# Designing a nanobody against a nuclear transport factor 2 family protein

The target is a nuclear transport factor 2 family protein from Actinomycetes.

Target sequence, possibly a single domain: METASLSPYVQAHLDALKRNDIDAVTEDFAPALRPFLPGIVEGLPPTFVSAENLSIEADDDHAVVHNRLVGDNGVTITMRSVWREVDGRPRIIDGAPV

Starting nanobody, numbered sequentially rather than by an antibody scheme: EVQLVESGGGLVQAGGSLRLSCAASGFTDSEGRTYWYRQAPGKQRVVVASISEFWPTLYSNSVKGRFTISRDNAKNTVYLQMNSLKPEDTAVYYCAREPDKVPHDPFHWGQGTQVTVSS

Here is the predicted structure of the unmutated complex.
Amino acid sequence: METASLSPYVQAHLDALKRNDIDAVTEDFAPALRPFLPGIVEGLPPTFVSAENLSIEADDDHAVVHNRLVGDNGVTITMRSVWREVDGRPRIIDGAPV
Amino acid sequence: EVQLVESGGGLVQAGGSLRLSCAASGFTDSEGRTYWYRQAPGKQRVVVASISEFWPTLYSNSVKGRFTISRDNAKNTVYLQMNSLKPEDTAVYYCAREPDKVPHDPFHWGQGTQVTVSS
């Protein structure tokens, strides 16, 4: 997986988080994870004032992405996600706060 | 070649427990997620639990608190411990895994194991 081809998708994901576009955020997840999204976002800020990519560490078949998210309440979270090609584009297949 | 083999299904009375196993082979890394699905008679296949290398375990609301997914890396095996079973849990249970390195590789499925919970 190439960083240059992934980077636009990561940025779009962060932009969707900042504008609270739940449908766009959901599209970035592999379909199999989507039923779990309510549990995944439980305990996270409901909205974000800042979302920044910290790193992309690409490998042959996946990439590990770290993003810094800041909620309205000032809570800062570093999110680690794993991206892989799913249904013709990069999508999140794993992730958690770190 | 990728293989997933389920075992441990059977007949149990309501309130009982079963432990399902999913033995995996042919995967080249641990970055993908392993899922348990179930398909009740006349219903669509739905996901109930998921585990990966990084995230904590995930559960559907219908099984949260009763089912526990776990992993034994030494055996390349994922387990589903099912406690406080209800007749509604009667289904064929499948394990599934995200595609590995092959582009456009489909979602990998096991053969399924029958769980029947009598009232």

All structures and binding changes here are a computational model's predictions, not measurements.

## Round 1

What does Ser52Met do in the binder's CDR2 loop?

Prediction: It is inferior by the score to the starting design, which remains the reference, meaning the best design so far. A small hydroxyl side chain becomes longer and hydrophobic, but neither design has a reliable pose, so contacts cannot explain the result.

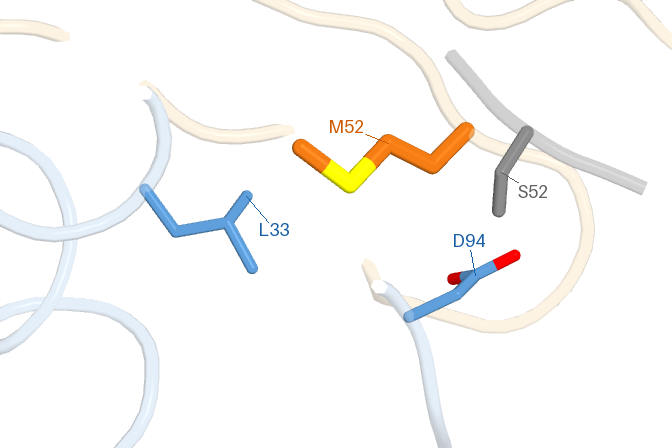
Ser52Met near target Leu33 and Asp94, with the old side chain gray, the new one orange and target residues blue. Here and below, any dashes link polar atoms that lie close in one sampled model; the discussion ignores those that don't recur across predictions.

## Round 2

How does the binder fare with Tyr35Gly in CDR1 and Tyr59Lys in CDR2?

Prediction: The pair is predicted to diminish binding and is dropped. Two aromatic rings go and a positive charge arrives. The pose stays uncertain, and neither replacement can be blamed alone.

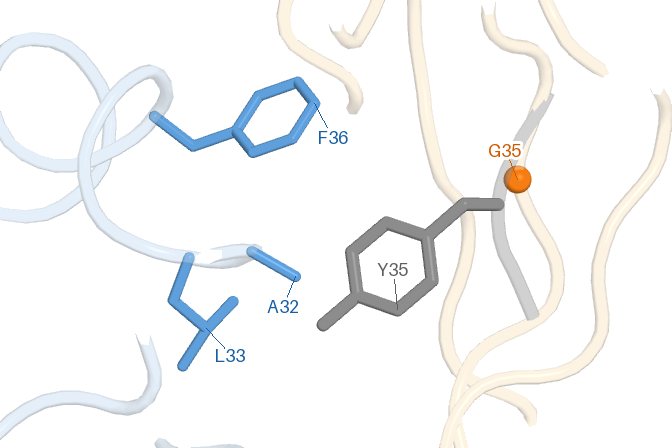
Tyr35Gly with target Ala32, Leu33 and Phe36.

## Round 3

What follows from Phe54Leu in CDR2?

Prediction: The replacement is predicted to be tolerated, without gain, so the reference stands. Leucine keeps the position hydrophobic without a ring, and the binder's placement remains unresolved.

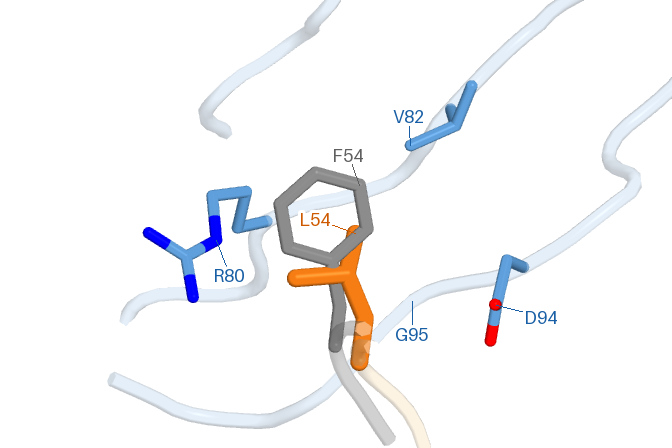
Phe54Leu with target Arg80, Val82, Asp94 and Gly95.

## Round 4

How does Tyr35Ile in CDR1 compare?

Prediction: It is inferior by the score and is discarded. A branched aliphatic group may be a poor substitute for tyrosine's ring and hydroxyl, though no dependable pose shows why.

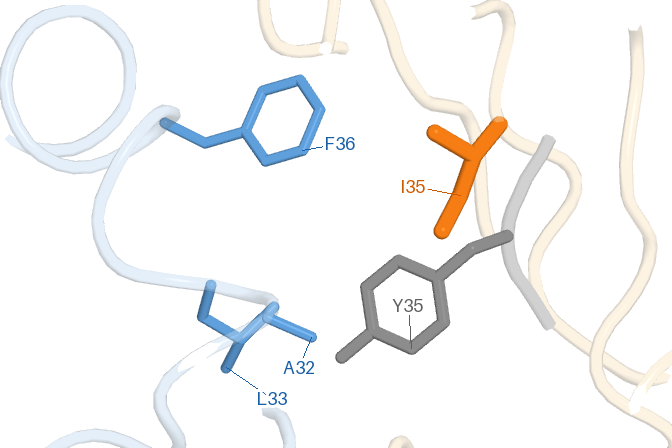
Tyr35Ile beside target Ala32, Leu33 and Phe36.

## Round 5

What happens with Pro99Tyr in CDR3?

Prediction: The variant is about level by the score and is not adopted. Trading a backbone-constraining proline for a large aromatic residue still yields no credible pose.

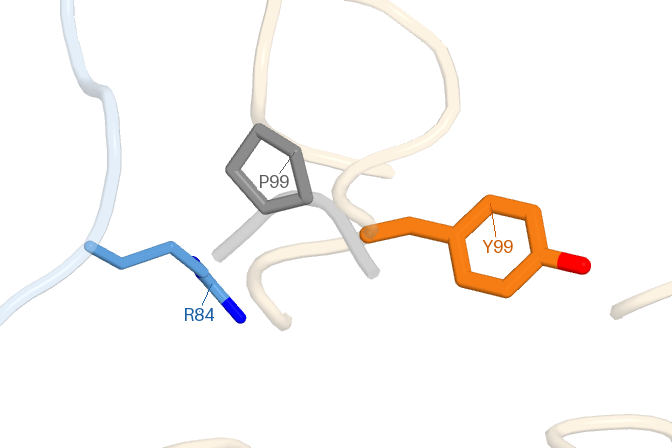
Pro99Tyr with target Arg84.

## Round 6

What is the effect of Arg33Leu in CDR1?

Prediction: This is predicted to be damaging, so the starting design stays. A positive charge gives way to a hydrophobic group, with no trustworthy contacts to account for the decline.

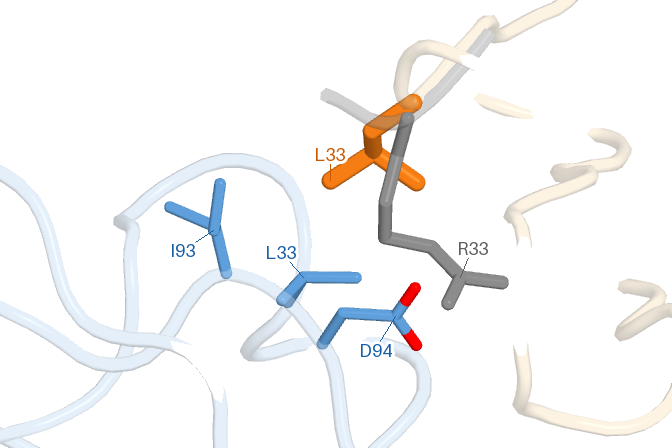
Arg33Leu near target Leu33, Ile93 and Asp94.

## Round 7

What do Pro56Trp in CDR2 and Val102Pro in CDR3 do together?

Prediction: They are predicted to boost binding, and both enter the new reference. A well-defined pose now appears. Binder Trp56 lies against target Phe29, Ile40, Ile92, Asp94, Gly95 and Ala96. Its backbone hydrogen-bonds to target Asp94 and to the backbone of Gly95, which its side chain also bonds to.

The large indole plausibly suits this mostly hydrophobic patch between a helix and a strand. Binder Pro102 only grazes target Asp61, but the replacements came together, so neither earns sole credit.

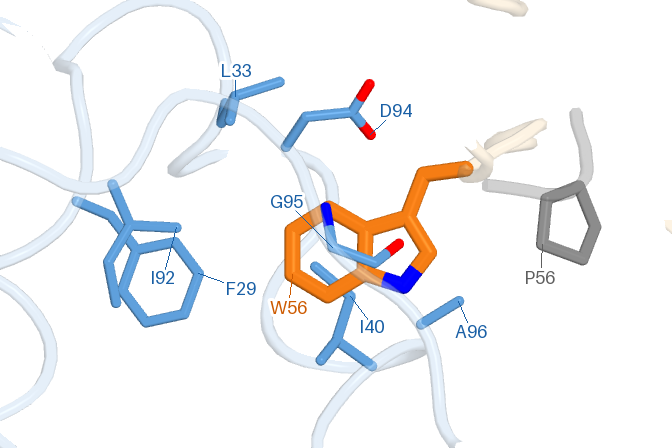
Pro56Trp among target Phe29, Leu33, Ile40, Ile92, Asp94, Gly95 and Ala96.

## Round 8

How does the reference respond to Arg33Tyr in CDR1 with Ser50Glu in CDR2?

Prediction: The pair is predicted to be severely damaging and is rejected. In the reference, binder Arg33 rests on target Leu33 and forms a salt bridge with target Asp94, while binder Ser50 meets target Phe36. The variant has no reliable pose. Losing the bridge could contribute, as could pressing a larger, charged glutamate against a hydrophobic ring.

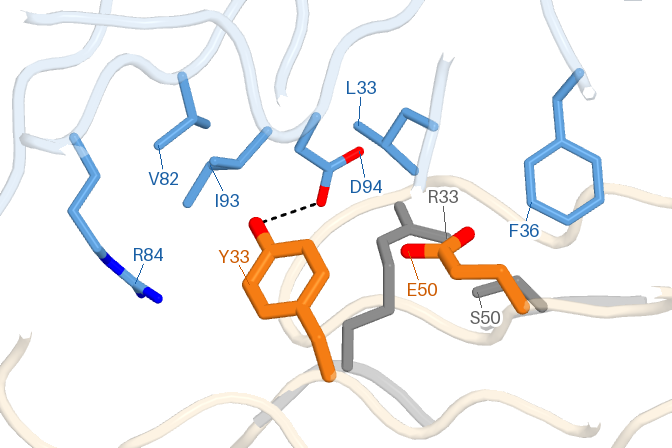
Arg33Tyr and Ser50Glu with target residues including Leu33, Phe36 and Asp94.

## Round 9

What if Arg33Tyr is paired with Tyr35Leu, both in CDR1?

Prediction: The result is far inferior by the score, and neither is kept. Besides giving up the charge that paired with target Asp94, the binder loses the Tyr35 ring that lay against target Ala32 and Phe36. The pose becomes uncertain, and the two effects cannot be separated.

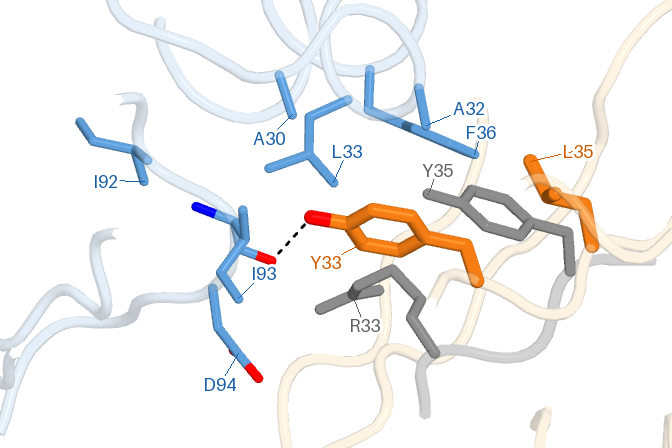
Arg33Tyr and Tyr35Leu with target residues including Ala32, Leu33, Phe36 and Asp94.

## Round 10

What comes of Leu58Trp in CDR2 with Pro102Lys in CDR3?

Prediction: Together they are predicted to diminish binding sharply, so the reference holds. Binder Leu58 had nestled against target Phe36 and Ile40, and binder Pro102 had brushed target Asp61. The variant cannot be placed with confidence. Tryptophan may be too bulky, though lysine could also alter the CDR3 loop.

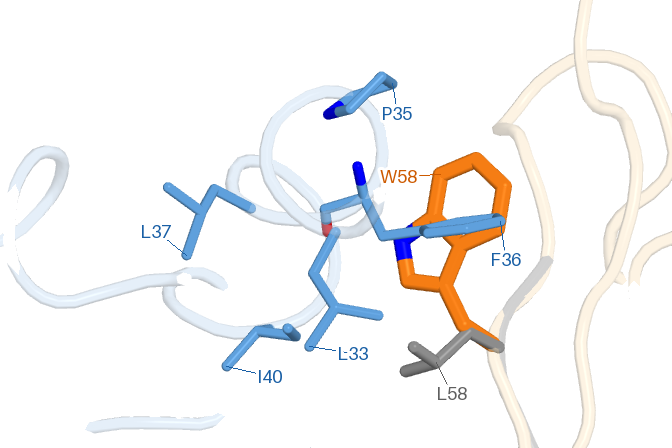
Leu58Trp, laid onto the earlier design's pose, with target Leu33, Pro35, Phe36, Leu37 and Ile40.

## Round 11

Where does Tyr35Thr in CDR1 leave the binder?

Prediction: It is inferior by the score, and tyrosine stays. Threonine still touches target Phe36 but no longer Ala32. Farther away, binder Glu98 loses its salt bridge to target Arg84, and binder His104 loses its contacts with target Asp61 and Arg84. Every smaller residue tried at binder position 35 has accompanied a decline, suggesting that the ring's reach helps seat the binder.

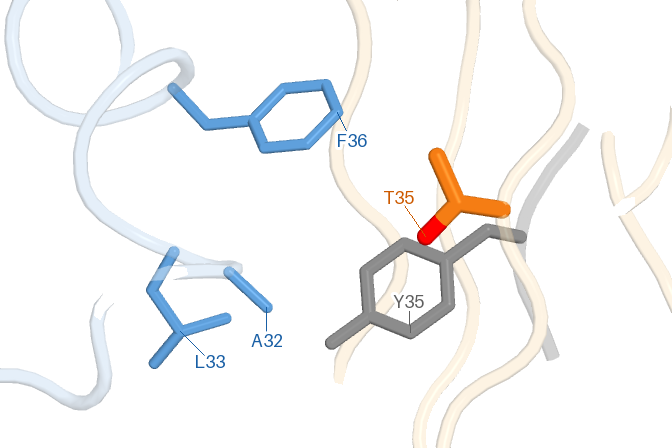
Tyr35Thr beside target Ala32, Leu33 and Phe36.

## Round 12

What does Trp56Tyr change in CDR2?

Prediction: It is predicted to be tolerated, with no advantage, and Trp56 is retained. Tyrosine keeps contact with target Asp94 and Ala96 but leaves Phe29, Ile40, Ile92 and Gly95, instead touching and hydrogen-bonding to target Arg80. Binder Phe54 trades target Asp94 for His62, and binder Lys64 gains a hydrogen bond to the backbone of target Gly39. These gains may offset the lost hydrophobic packing.

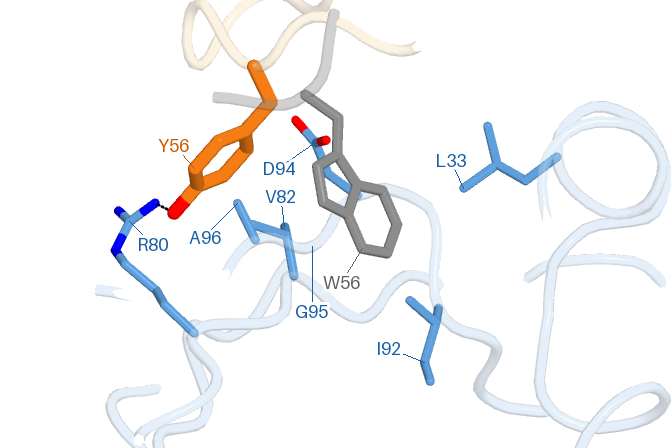
Trp56Tyr with target residues including Arg80, Asp94, Gly95 and Ala96.

## Round 13

How does Arg33His in CDR1 fare?

Prediction: It is roughly equal by the score, leaving the reference unchanged. Histidine still meets target Leu33 but lacks the salt bridge to Asp94. Binder Glu98 and His104 also lose their links to the target.

In exchange, binder Glu53 forms a salt bridge with target Arg84, while binder Ser52 and Phe54 settle against target Asp94 and His62, respectively. The Arg33 bridge therefore seems dispensable when other contacts compensate.

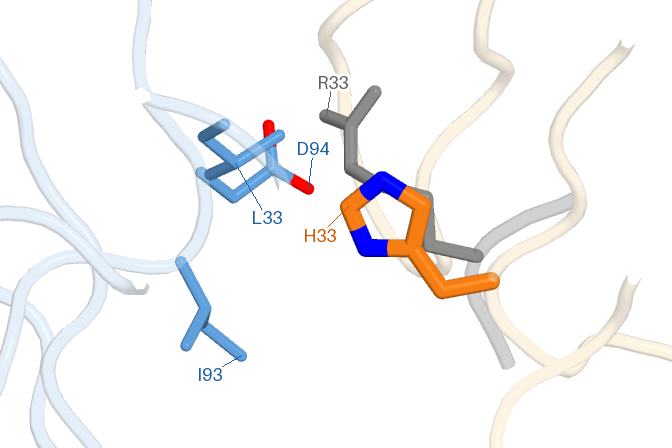
Arg33His near target Leu33, Ile93 and Asp94.

## Round 14

What results from His104Ser in CDR3?

Prediction: The replacement is predicted to be neutral and is not carried forward. Histidine hydrogen-bonds to target Asp61 and leans on target Arg84, whereas the shorter serine makes no lasting contact. Those interactions apparently contribute little.

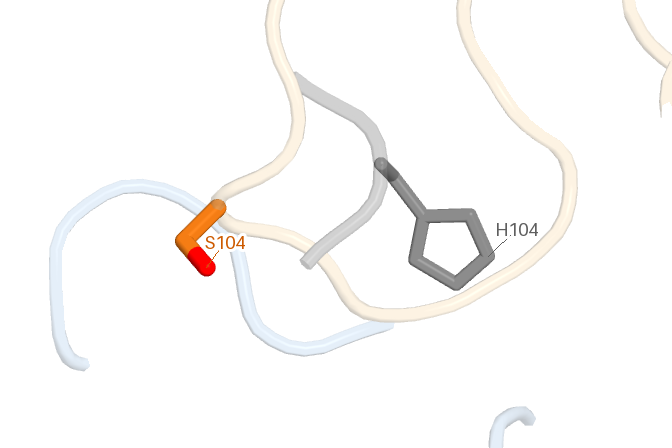
His104Ser, with the old binder laid onto the new pose.

## Round 15

What happens when Arg33Asp in CDR1 accompanies Trp55Gly in CDR2?

Prediction: The combination is predicted to diminish binding and is set aside. Binder Asp33 loses arginine's contacts with target Leu33 and Asp94 and only skims Arg84 and Ile93. Binder Trp55 had covered target Arg80, Val82, Gly95 and Ala96, with a backbone hydrogen bond to Asp94; glycine scarcely reaches Asp94.

The pose shifts, parting binder Tyr35 from target Phe36 and binder Trp56 from target Phe29, although binder Glu53 gains a salt bridge to target Arg84. Charge repulsion and the missing indole are both plausible causes.

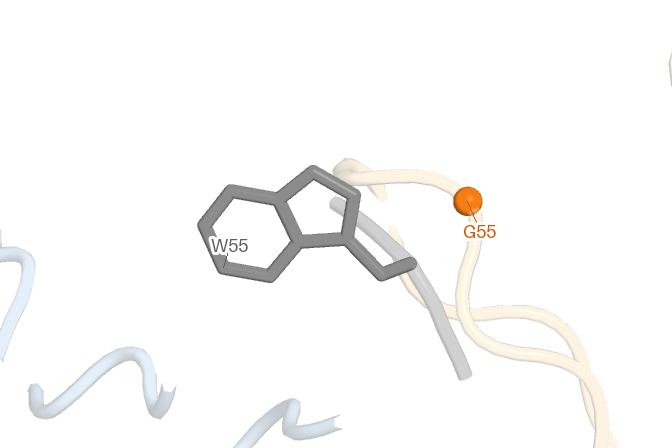
Trp55Gly, with the old binder laid onto the new pose.

## Round 16

How does Leu58Tyr in CDR2 compare with the reference?

Prediction: It is far inferior by the score and is dropped. Leucine's contacts with target Phe36 and Ile40 give way to an undefined pose. Either tyrosine's bulk or its polar hydroxyl might disturb this hydrophobic spot.

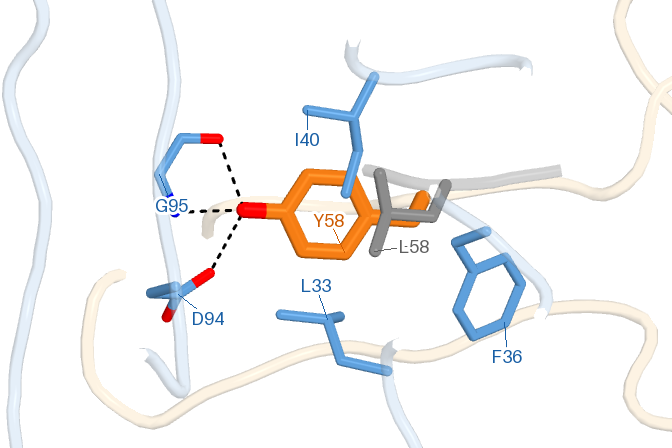
Leu58Tyr with target Leu33, Phe36, Ile40, Asp94 and Gly95.

## Round 17

And what of Leu58Phe at the same position?

Prediction: This is predicted to be highly damaging, so leucine remains. The defined pose against target Phe36 and Ile40 is again lost. Phenylalanine has no hydroxyl, so size and shape are the likelier problem, which also fits the tyrosine and tryptophan variants.

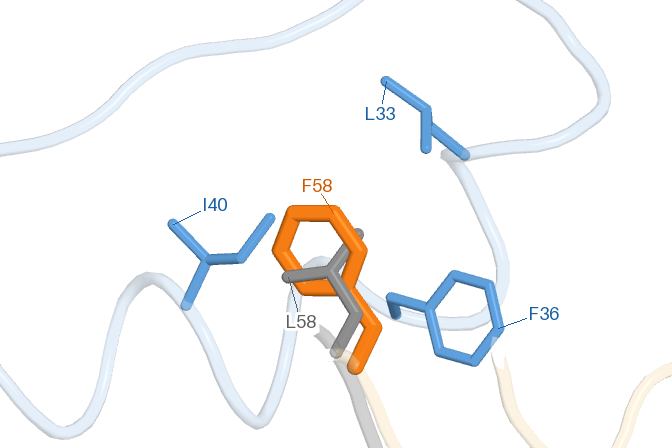
Leu58Phe beside target Leu33, Phe36 and Ile40.

## Round 18

What does Glu98Arg do in CDR3?

Prediction: It is predicted to diminish binding and is not kept. Glutamate forms a salt bridge with target Arg84, whereas the arginine variant has no dependable pose. Reversing the charge probably turns attraction into repulsion.

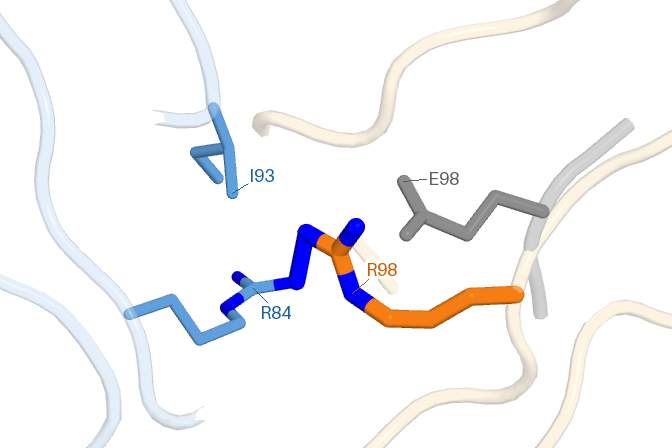
Glu98Arg with target Arg84 and Ile93.

## Round 19

What is the effect of Ser52Arg in CDR2?

Prediction: It is predicted to boost binding greatly, and the variant becomes the reference. Serine's hydrogen bond to target Asp94 becomes a salt bridge, alongside the one from binder Arg33. The backbone of binder Phe54 gains a hydrogen bond to target Arg80, and binder Trp55 adds packing against target Ser81 and Asp94. Meanwhile, binder Arg33 leaves target Leu33, and binder Phe54 leaves target Val82 and Asp94.

A long, positive side chain seems well matched to this acidic site. Uncharged methionine's decline in round 1 fits that reading, although it was tried on the starting design.

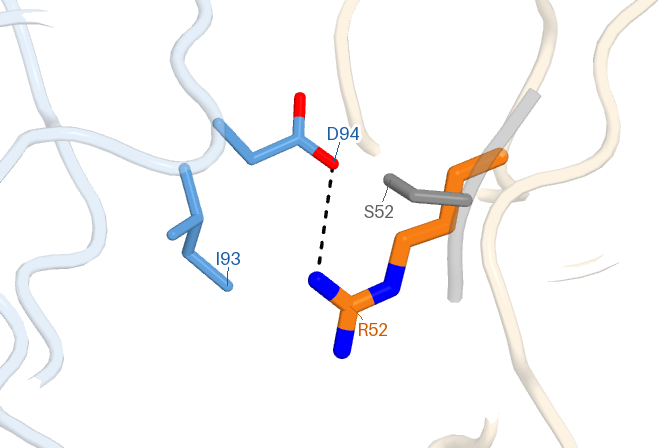
Ser52Arg with target Ile93 and Asp94.

## The final design

The best design carries Ser52Arg, Pro56Trp and Val102Pro. It is far superior to the start by the score, and its interface is predicted with confidence.

Final sequence: EVQLVESGGGLVQAGGSLRLSCAASGFTDSEGRTYWYRQAPGKQRVVVASIREFWWTLYSNSVKGRFTISRDNAKNTVYLQMNSLKPEDTAVYYCAREPDKPPHDPFHWGQGTQVTVSS

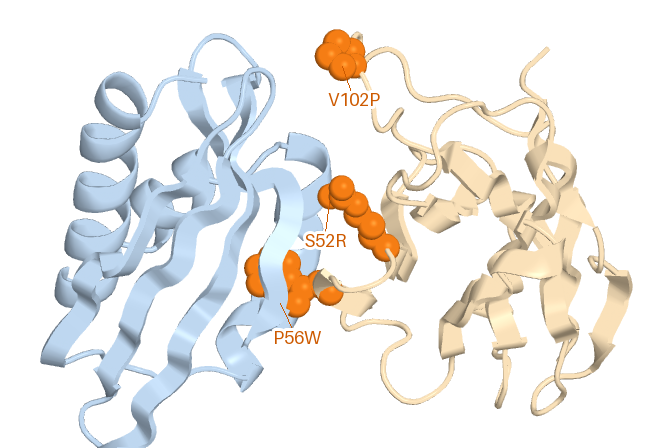
The whole final complex, with the target pale blue, the binder pale orange and side chains that differ from the start as orange spheres.

## What this target wants from a binder

The predictions favor an interface centered on CDR2, with positive charge facing target Asp94. Binder Arg52 and Arg33 supply that charge, although histidine is tolerated at 33. Large aromatics sit alongside: binder Trp55 covers the target strands around Val82 and Gly95, and binder Trp56 reaches target Phe29 and Ile40. Tyrosine is a comparable alternative at 56, while Trp55 is never tested alone.

Around target Phe36, the predictions favor tyrosine at binder position 35 and leucine at 58, with binder Val47 and Ser50 adding contact. Elsewhere, binder Glu98 pairs with target Arg84, and binder Lys64 with target Glu42. Binder His104 appears to matter little.

The predictions argue against aromatics at binder position 58, smaller residues at 35 and positive charge at 98. Methionine at 52 and leucine at 33 are also disfavored on the starting design. Tyrosine or aspartate at 33, glutamate at 50 and glycine at 55 deserve caution, though the evidence comes only from paired replacements.